# Side-chain swaps in a minibinder against a CYTH domain-containing protein

Target, a CYTH domain-containing protein: MLEVEVKARVPGFSEIEEKLKNLNARFIKTETQEDIYFAHPSRDFGETDEAARVRKINDKFFLTYKGPKIDAETKTREEIEIPVEENIIIILEKLGFTKWRTVRKERKTYKLNDLTICLDDVSGLGNFIEIETKEYENKNKIFELFRKLGVDKKDCITKSYAELFDG

Starting minibinder, 89 residues: SPHYTEAFIQVLRNKLELIESVIASVEAQYAKVEEELAEAEEEGDEEGAEEAEEELEELEEQKEELEMIKANVSVTLDKAEKELAAAQQ

Predicted starting complex, target first:
Amino acid sequence: MLEVEVKARVPGFSEIEEKLKNLNARFIKTETQEDIYFAHPSRDFGETDEAARVRKINDKFFLTYKGPKIDAETKTREEIEIPVEENIIIILEKLGFTKWRTVRKERKTYKLNDLTICLDDVSGLGNFIEIETKEYENKNKIFELFRKLGVDKKDCITKSYAELFDG
Amino acid sequence: SPHYTEAFIQVLRNKLELIESVIASVEAQYAKVEEELAEAEEEGDEEGAEEAEEELEELEEQKEELEMIKANVSVTLDKAEKELAAAQQ
Repeated sequence: MLEVEVKARVPGFSEIEEKLKNLNARFIKTETQEDIYFAHPSRDFGETDEAARVRKINDKFFLTYKGPKIDAETKTREEIEIPVEENIIIILEKLGFTKWRTVRKERKTYKLNDLTICLDDVSGLGNFIEIETKEYENKNKIFELFRKLGVDKKDCITKSYAELFDG
Repeated sequence: SPHYTEAFIQVLRNKLELIESVIASVEAQYAKVEEELAEAEEEGDEEGAEEAEEELEELEEQKEELEMIKANVSVTLDKAEKELAAAQQ
């Protein structure tokens, strides 16, 4: 399944939430996410541009694989995600995967047409907005929405939160 | 060293397949919008025709960018396959 997303750092959410309300974006949920990213036992995901992650939301766990990015302007990549049980972490470790980095955030999610907007308070990194779609042909709509929210295209980020901790 | 592994080459092949799939999706949308343009012109819907023409231009730009990315990945894949084959001799 395709994921097309762009991030931007923001100073806070109040102005953005007011603009989203004026655009008739629909609030969906607030949740706390704990993402454990794993390093592969025999290849360097930094070189292959891959990711493997277990996401915890309350009592639910999800295993996610992300393939290499294909686009310079967006984080566009294959994403495969399945629900799992917590013991997946032990299984991965027995198979030789090692924990690389844990990212914890509080996420507010909105929907506007075919776009998903996430307002993320990321522990240790600060506040971000992430806009995503599942169709590549909608990527210009992502940048148009950023402009309406006051974010310049040149200030957009395509790194993952896990990568941002590297500096 | 160097040197590309079979796993890395497979990741590059998967990346190329994804790019080709995305190009096909853009081409399908292009054809759909071409039909919308023809209908708008036949009906005298000048606003609809202008919107369709703008979307066609955006889709063509997206396709051109994706073809460039595809070409770059294809070059990298060719080099990786040749290096692996040479290392296995």

The site on the target took in a loop carrying P68, K69, I70, D71 and E73, the strand residues L2, R77 and E78, and the stretch from Y136 to N140, with T48 and E50 to one side. It offered nonpolar surface among several acidic side chains. The binder laid its first helix across the site, while its second helix met target I70 and the region around Y136. All structures here were generated by a model, and the effects on binding were predicted from them rather than measured.

1. The first mutant combined V22Q, Q62W and L66V. In the starting design, binder V22 on the first helix rested against target L2 and Y136. Binder Q62 and L66 on the second helix also touched Y136, and Q62 hydrogen-bonded to the backbone of target E137. The mutant came out far behind in the prediction and could not be placed reliably on the target. Reshaping so much of the packing around Y136 may have spoiled the fit, though no single swap could be blamed.

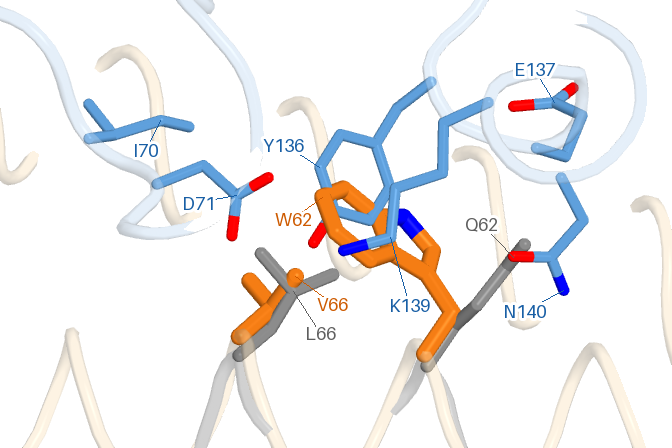
Q62W and L66V laid onto the earlier pose near target I70, Y136 and E137, with old side chains gray, new ones orange and target residues blue. These views use one predicted model apiece and draw its polar contacts as dashes; the text counts only contacts that most of the models share.

2. K15L, S25H and E65V were made together on the starting design. Binder K15 had lain against target P68 and I70 and hydrogen-bonded to the K69 backbone, S25 had hydrogen-bonded to target E137, and E65 had formed a salt bridge with target K139. The predicted effect was strongly negative, and no dependable pose emerged. The combined loss of polar interactions was a plausible cause.

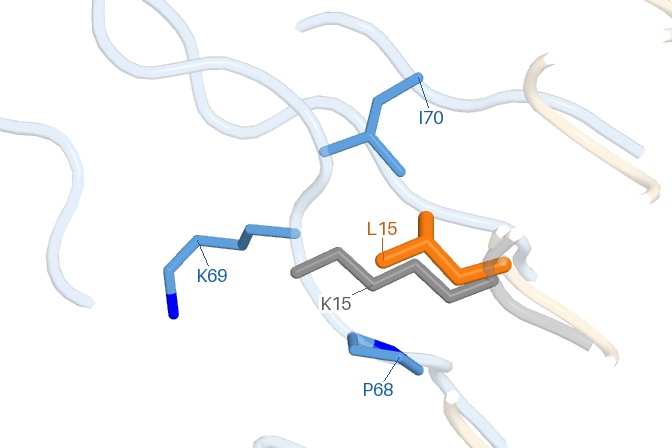
K15L overlaid on the earlier pose beside target P68, K69 and I70.

3. The swaps I19Y, E58Q and L59R involved both helices. Binder I19 had touched target I70, L59 had leaned on target E137, and E58 had only grazed target N140. This mutant was predicted to bind far more weakly than the start. Its placement was uncertain, so contacts could not explain the result, although tyrosine may have been too bulky beside I70.

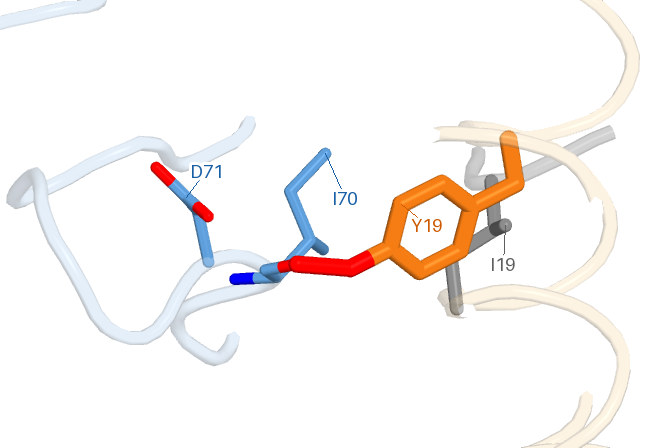
I19Y with target I70 and D71.

4. V11R, I19N and V22I all fell on the binder's first helix, where V11 had met target E50 and P68, I19 had met I70, and V22 had met L2 and Y136. The prediction put the mutant far behind the start, with no settled position on the target. Placing a charged and a polar side chain in a nonpolar stripe probably disturbed its packing.

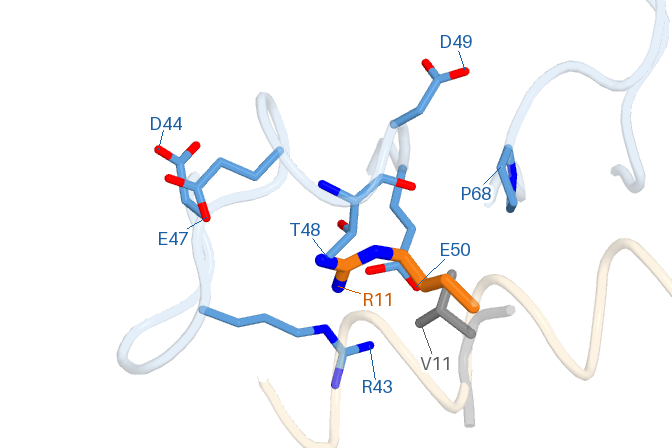
V11R superimposed on the earlier pose near target T48, E50 and P68.

5. The next mutant carried L18F, V22G and Q62D. Binder L18 had nestled among target L2, R77 and E78, while V22 and Q62 shared target Y136. Predicted binding was much weaker than for the start, and the complex was poorly defined. Glycine removes packing surface and destabilizes helices, phenylalanine needs more room, and aspartate could repel target E137. Any of these might have contributed.

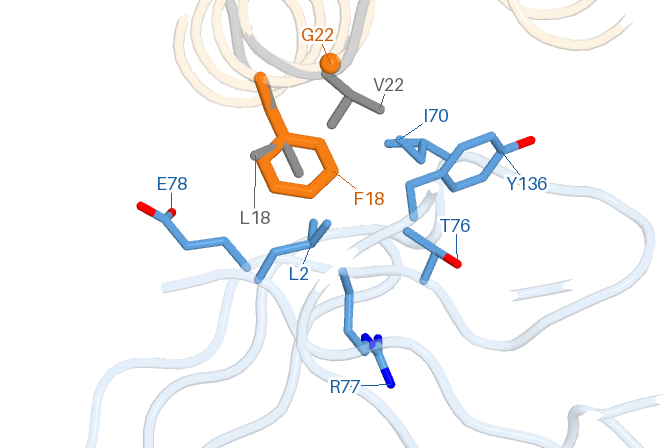
L18F and V22G laid onto the earlier pose near target L2, R77, E78 and Y136.

6. F8E alone replaced a ring early in the binder's first helix that had rested on target T48. The mutant came out ahead in the prediction and became the best design so far. Binder E8 kept the T48 contact and also reached target R43, while Q62 lost its hydrogen bond to the target E137 backbone. Glutamate probably suited this polar edge and its arginine better, although no salt bridge was seen.

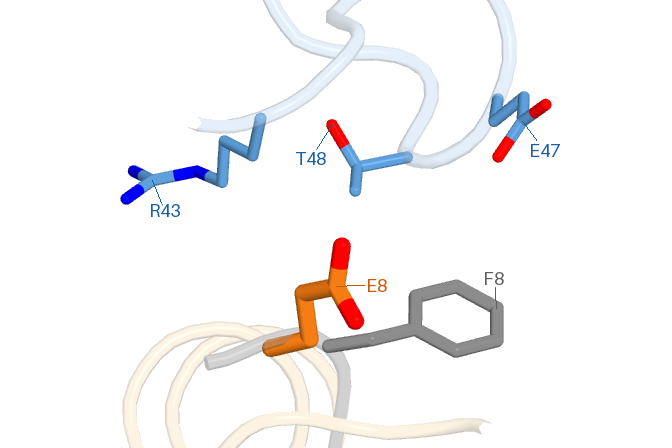
F8E with target R43, E47 and T48.

7. With F8E carried forward, E8K, K15Y and V22A were tried together. Binder E8 had touched target R43 and T48, K15 had touched P68 and I70, and V22 now lay against I70 as well as L2 and Y136. The predicted effect was large and negative, leaving no trustworthy pose. Repulsion from R43, a ring crowding the loop and thinner packing at position 22 were all possible causes.

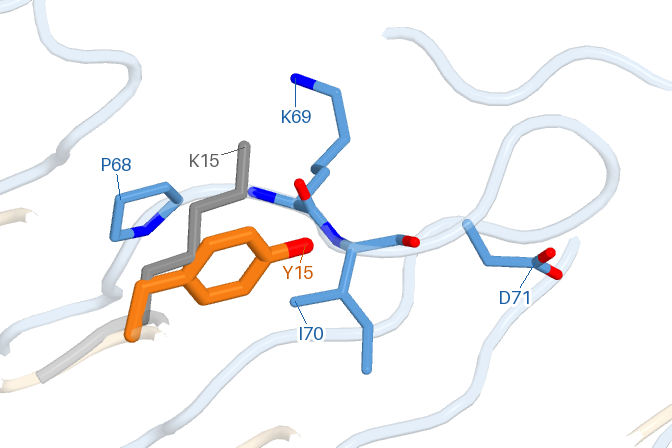
K15Y overlaid on the earlier pose beside target P68, K69, I70 and D71.

8. E8R, K15G and I19V changed the binder glutamate beside target R43 and T48, along with two residues that lay against target I70. Compared with the F8E design, the mutant was predicted to bind much more weakly. It could not be positioned with confidence, perhaps because the smaller side chains left I70 poorly covered or because the new arginine faced another.

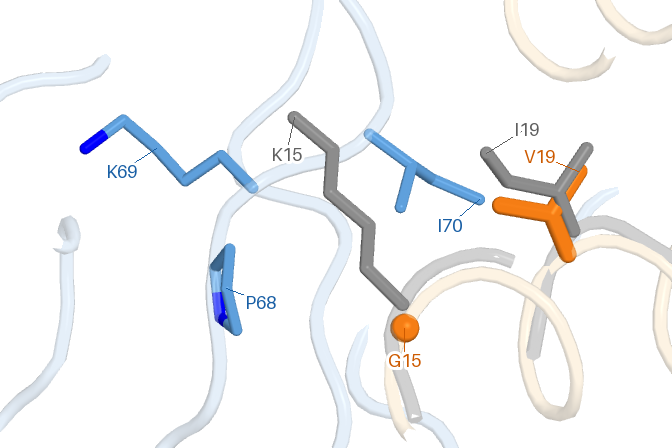
K15G and I19V superimposed on the earlier pose near target P68, K69 and I70.

9. Q29R, Q62M and I69T replaced binder residues that had touched target E137, Y136 and I70, respectively. The predicted effect was positive, and all three joined F8E in the best design so far. Binder R29 stayed against E137, and M62 spanned both Y136 and E137. Binder T69 only brushed I70, but L18 gained a contact with it. Methionine's flexible nonpolar chain and arginine's charge near E137 may have helped, though neither was tested alone.

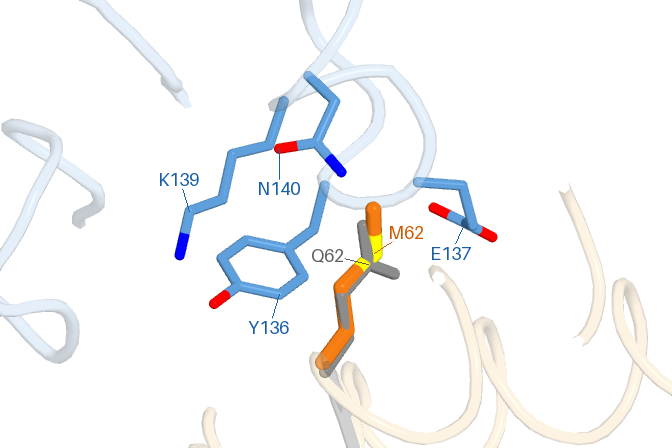
Q62M with target Y136, E137, K139 and N140.

10. V73T altered a residue on the binder's second helix that had no consistent contact with the target. Predicted binding was essentially unchanged, and the swap was not kept. Threonine found no lasting partner either, which probably explained the indifference.

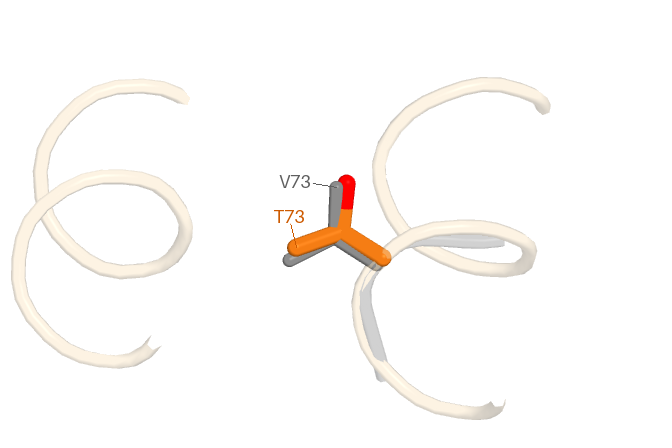
V73T, with no target residue near enough to draw.

11. E58D shortened a binder side chain on the second helix that by now rested against target N140. The mutant came out about level in the prediction, so E58 stayed. Aspartate formed a hydrogen bond to N140, which may simply have traded one modest interaction for another.

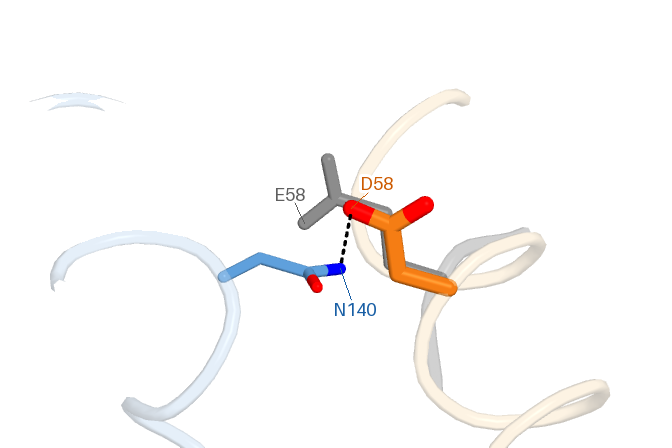
E58D beside target N140.

12. I19V, V22K and S25Q ran along the binder's first helix. I19 had touched target I70, V22 had sat among target L2, I70 and Y136, and S25 had hydrogen-bonded to target E137. In the prediction, this mutant fell far behind the best design so far and had no reliable binding arrangement. A lysine charge in that nonpolar cluster was a plausible problem, but its effect could not be separated from the other swaps.

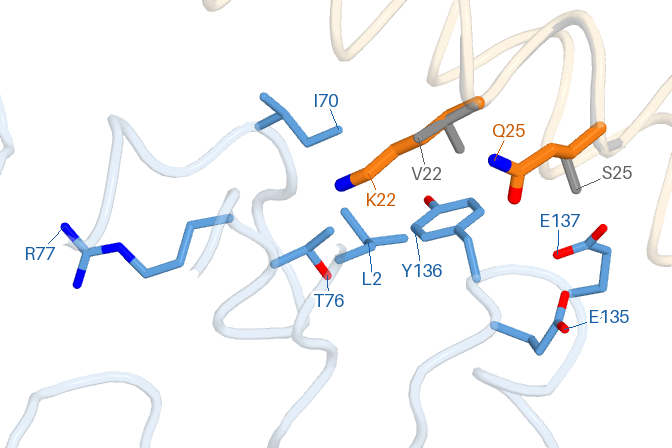
V22K and S25Q laid onto the earlier pose near target L2, I70, Y136 and E137.

13. L18W enlarged the binder leucine that lay among target L2, I70, R77 and E78. The mutant was predicted to bind far more weakly. Tryptophan still touched L2, I70 and E78 and reached target M1, but it lost R77. The broad, rigid ring probably could not settle into the space that leucine filled.

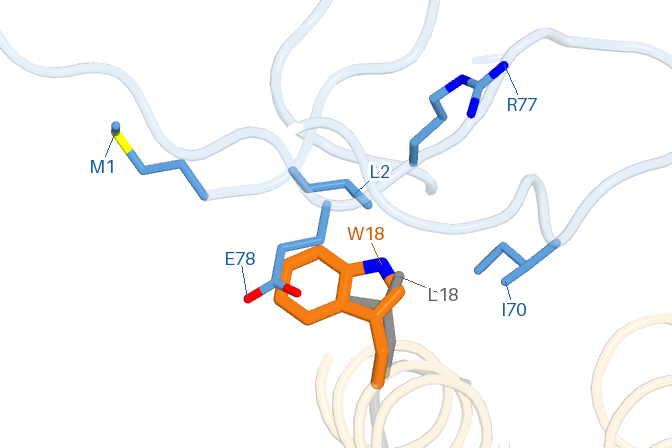
L18W with target M1, L2, I70, R77 and E78.

14. K15E reversed the charge of the binder residue lying along target P68 and I70. The predicted effect was strongly negative, and this one swap was enough to leave the pose unresolved. With acidic D71 and E73 on the same target loop, charge repulsion was a reasonable inference.

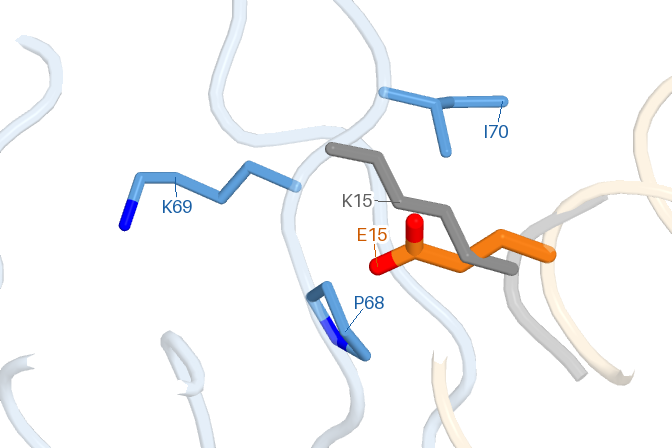
K15E overlaid on the earlier pose beside target P68, K69 and I70.

15. K15D put a shorter acid in place of the same binder lysine, next to target P68 and I70. It too came out far behind in the prediction, without a credible pose. The two acids together suggested that this position depended on lysine's positive charge, its long nonpolar stem, or both.

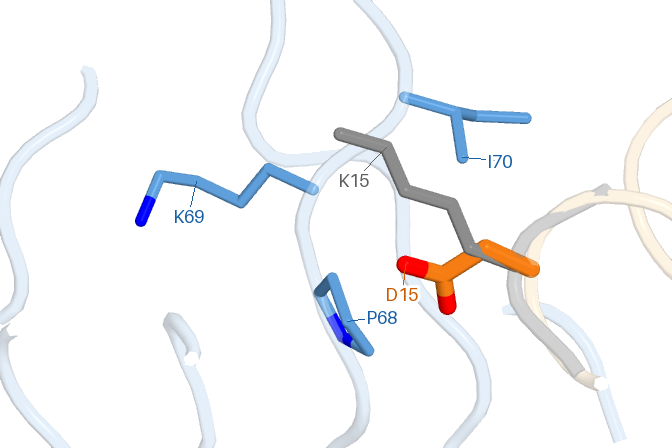
K15D superimposed on the earlier pose beside target P68, K69 and I70.

16. E58H introduced a ring where the binder glutamate touched target N140. The predicted effect was neutral, and the swap was not carried forward. Histidine both lay against N140 and hydrogen-bonded to it, but such a bond may gain little when water can serve as a partner instead.

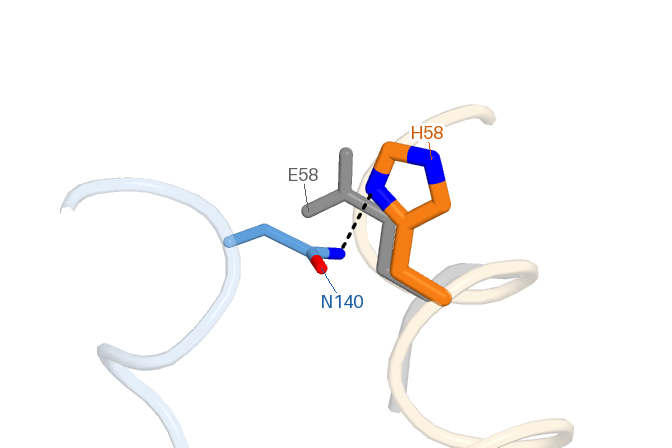
E58H beside target N140.

17. E58T placed a small, branched side chain at the same binder contact with target N140. The mutant was predicted to bind about as tightly as the best design so far, which was retained. Threonine hardly reached N140, suggesting that this contact contributed little.

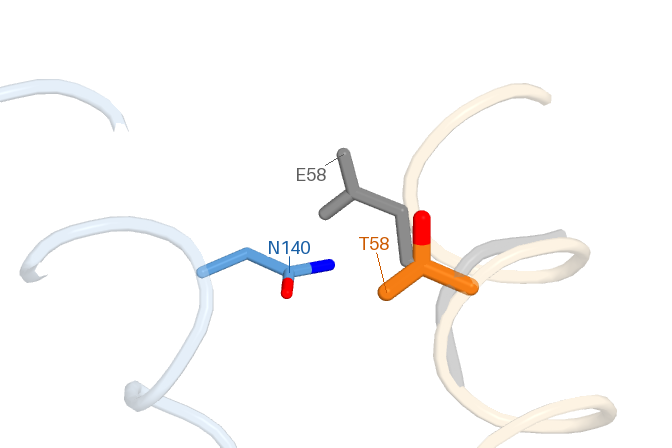
E58T beside target N140.

The best design overall was mutant 9, which carried F8E, Q29R, Q62M and I69T. It was predicted to bind more tightly than the start, with a confidently modelled interface.

Final sequence: SPHYTEAEIQVLRNKLELIESVIASVEARYAKVEEELAEAEEEGDEEGAEEAEEELEELEEMKEELEMTKANVSVTLDKAEKELAAAQQ

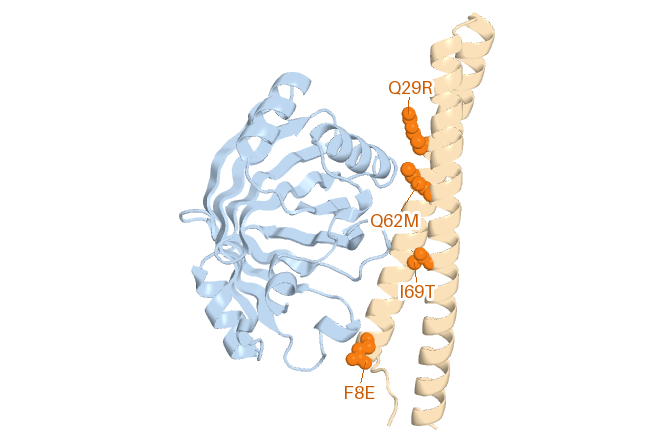
The final complex, with the target pale blue, the binder pale orange and the side chains changed from the start as orange spheres.

Against this target, the predictions favored a first helix with medium-sized nonpolar side chains: binder V11 against target E50 and P68, and binder L18, I19 and V22 over the patch formed by target L2, I70 and Y136. Single swaps gave the clearest support to leucine at 18 and lysine at 15, whereas positions 11, 19 and 22 were changed only in combinations. Binder M62 and L66 added nonpolar cover for target Y136, S25 and R29 met target E137, and E65 paired with target K139 despite lying near acidic D71 and E73.

At the edges, the predictions preferred glutamate to phenylalanine at binder position 8, although it was not among the final design's main contacts, and were indifferent to the single swaps at 58 and 73. They argued against an acid at 15, tryptophan at 18, and changing several of the central packing residues at once.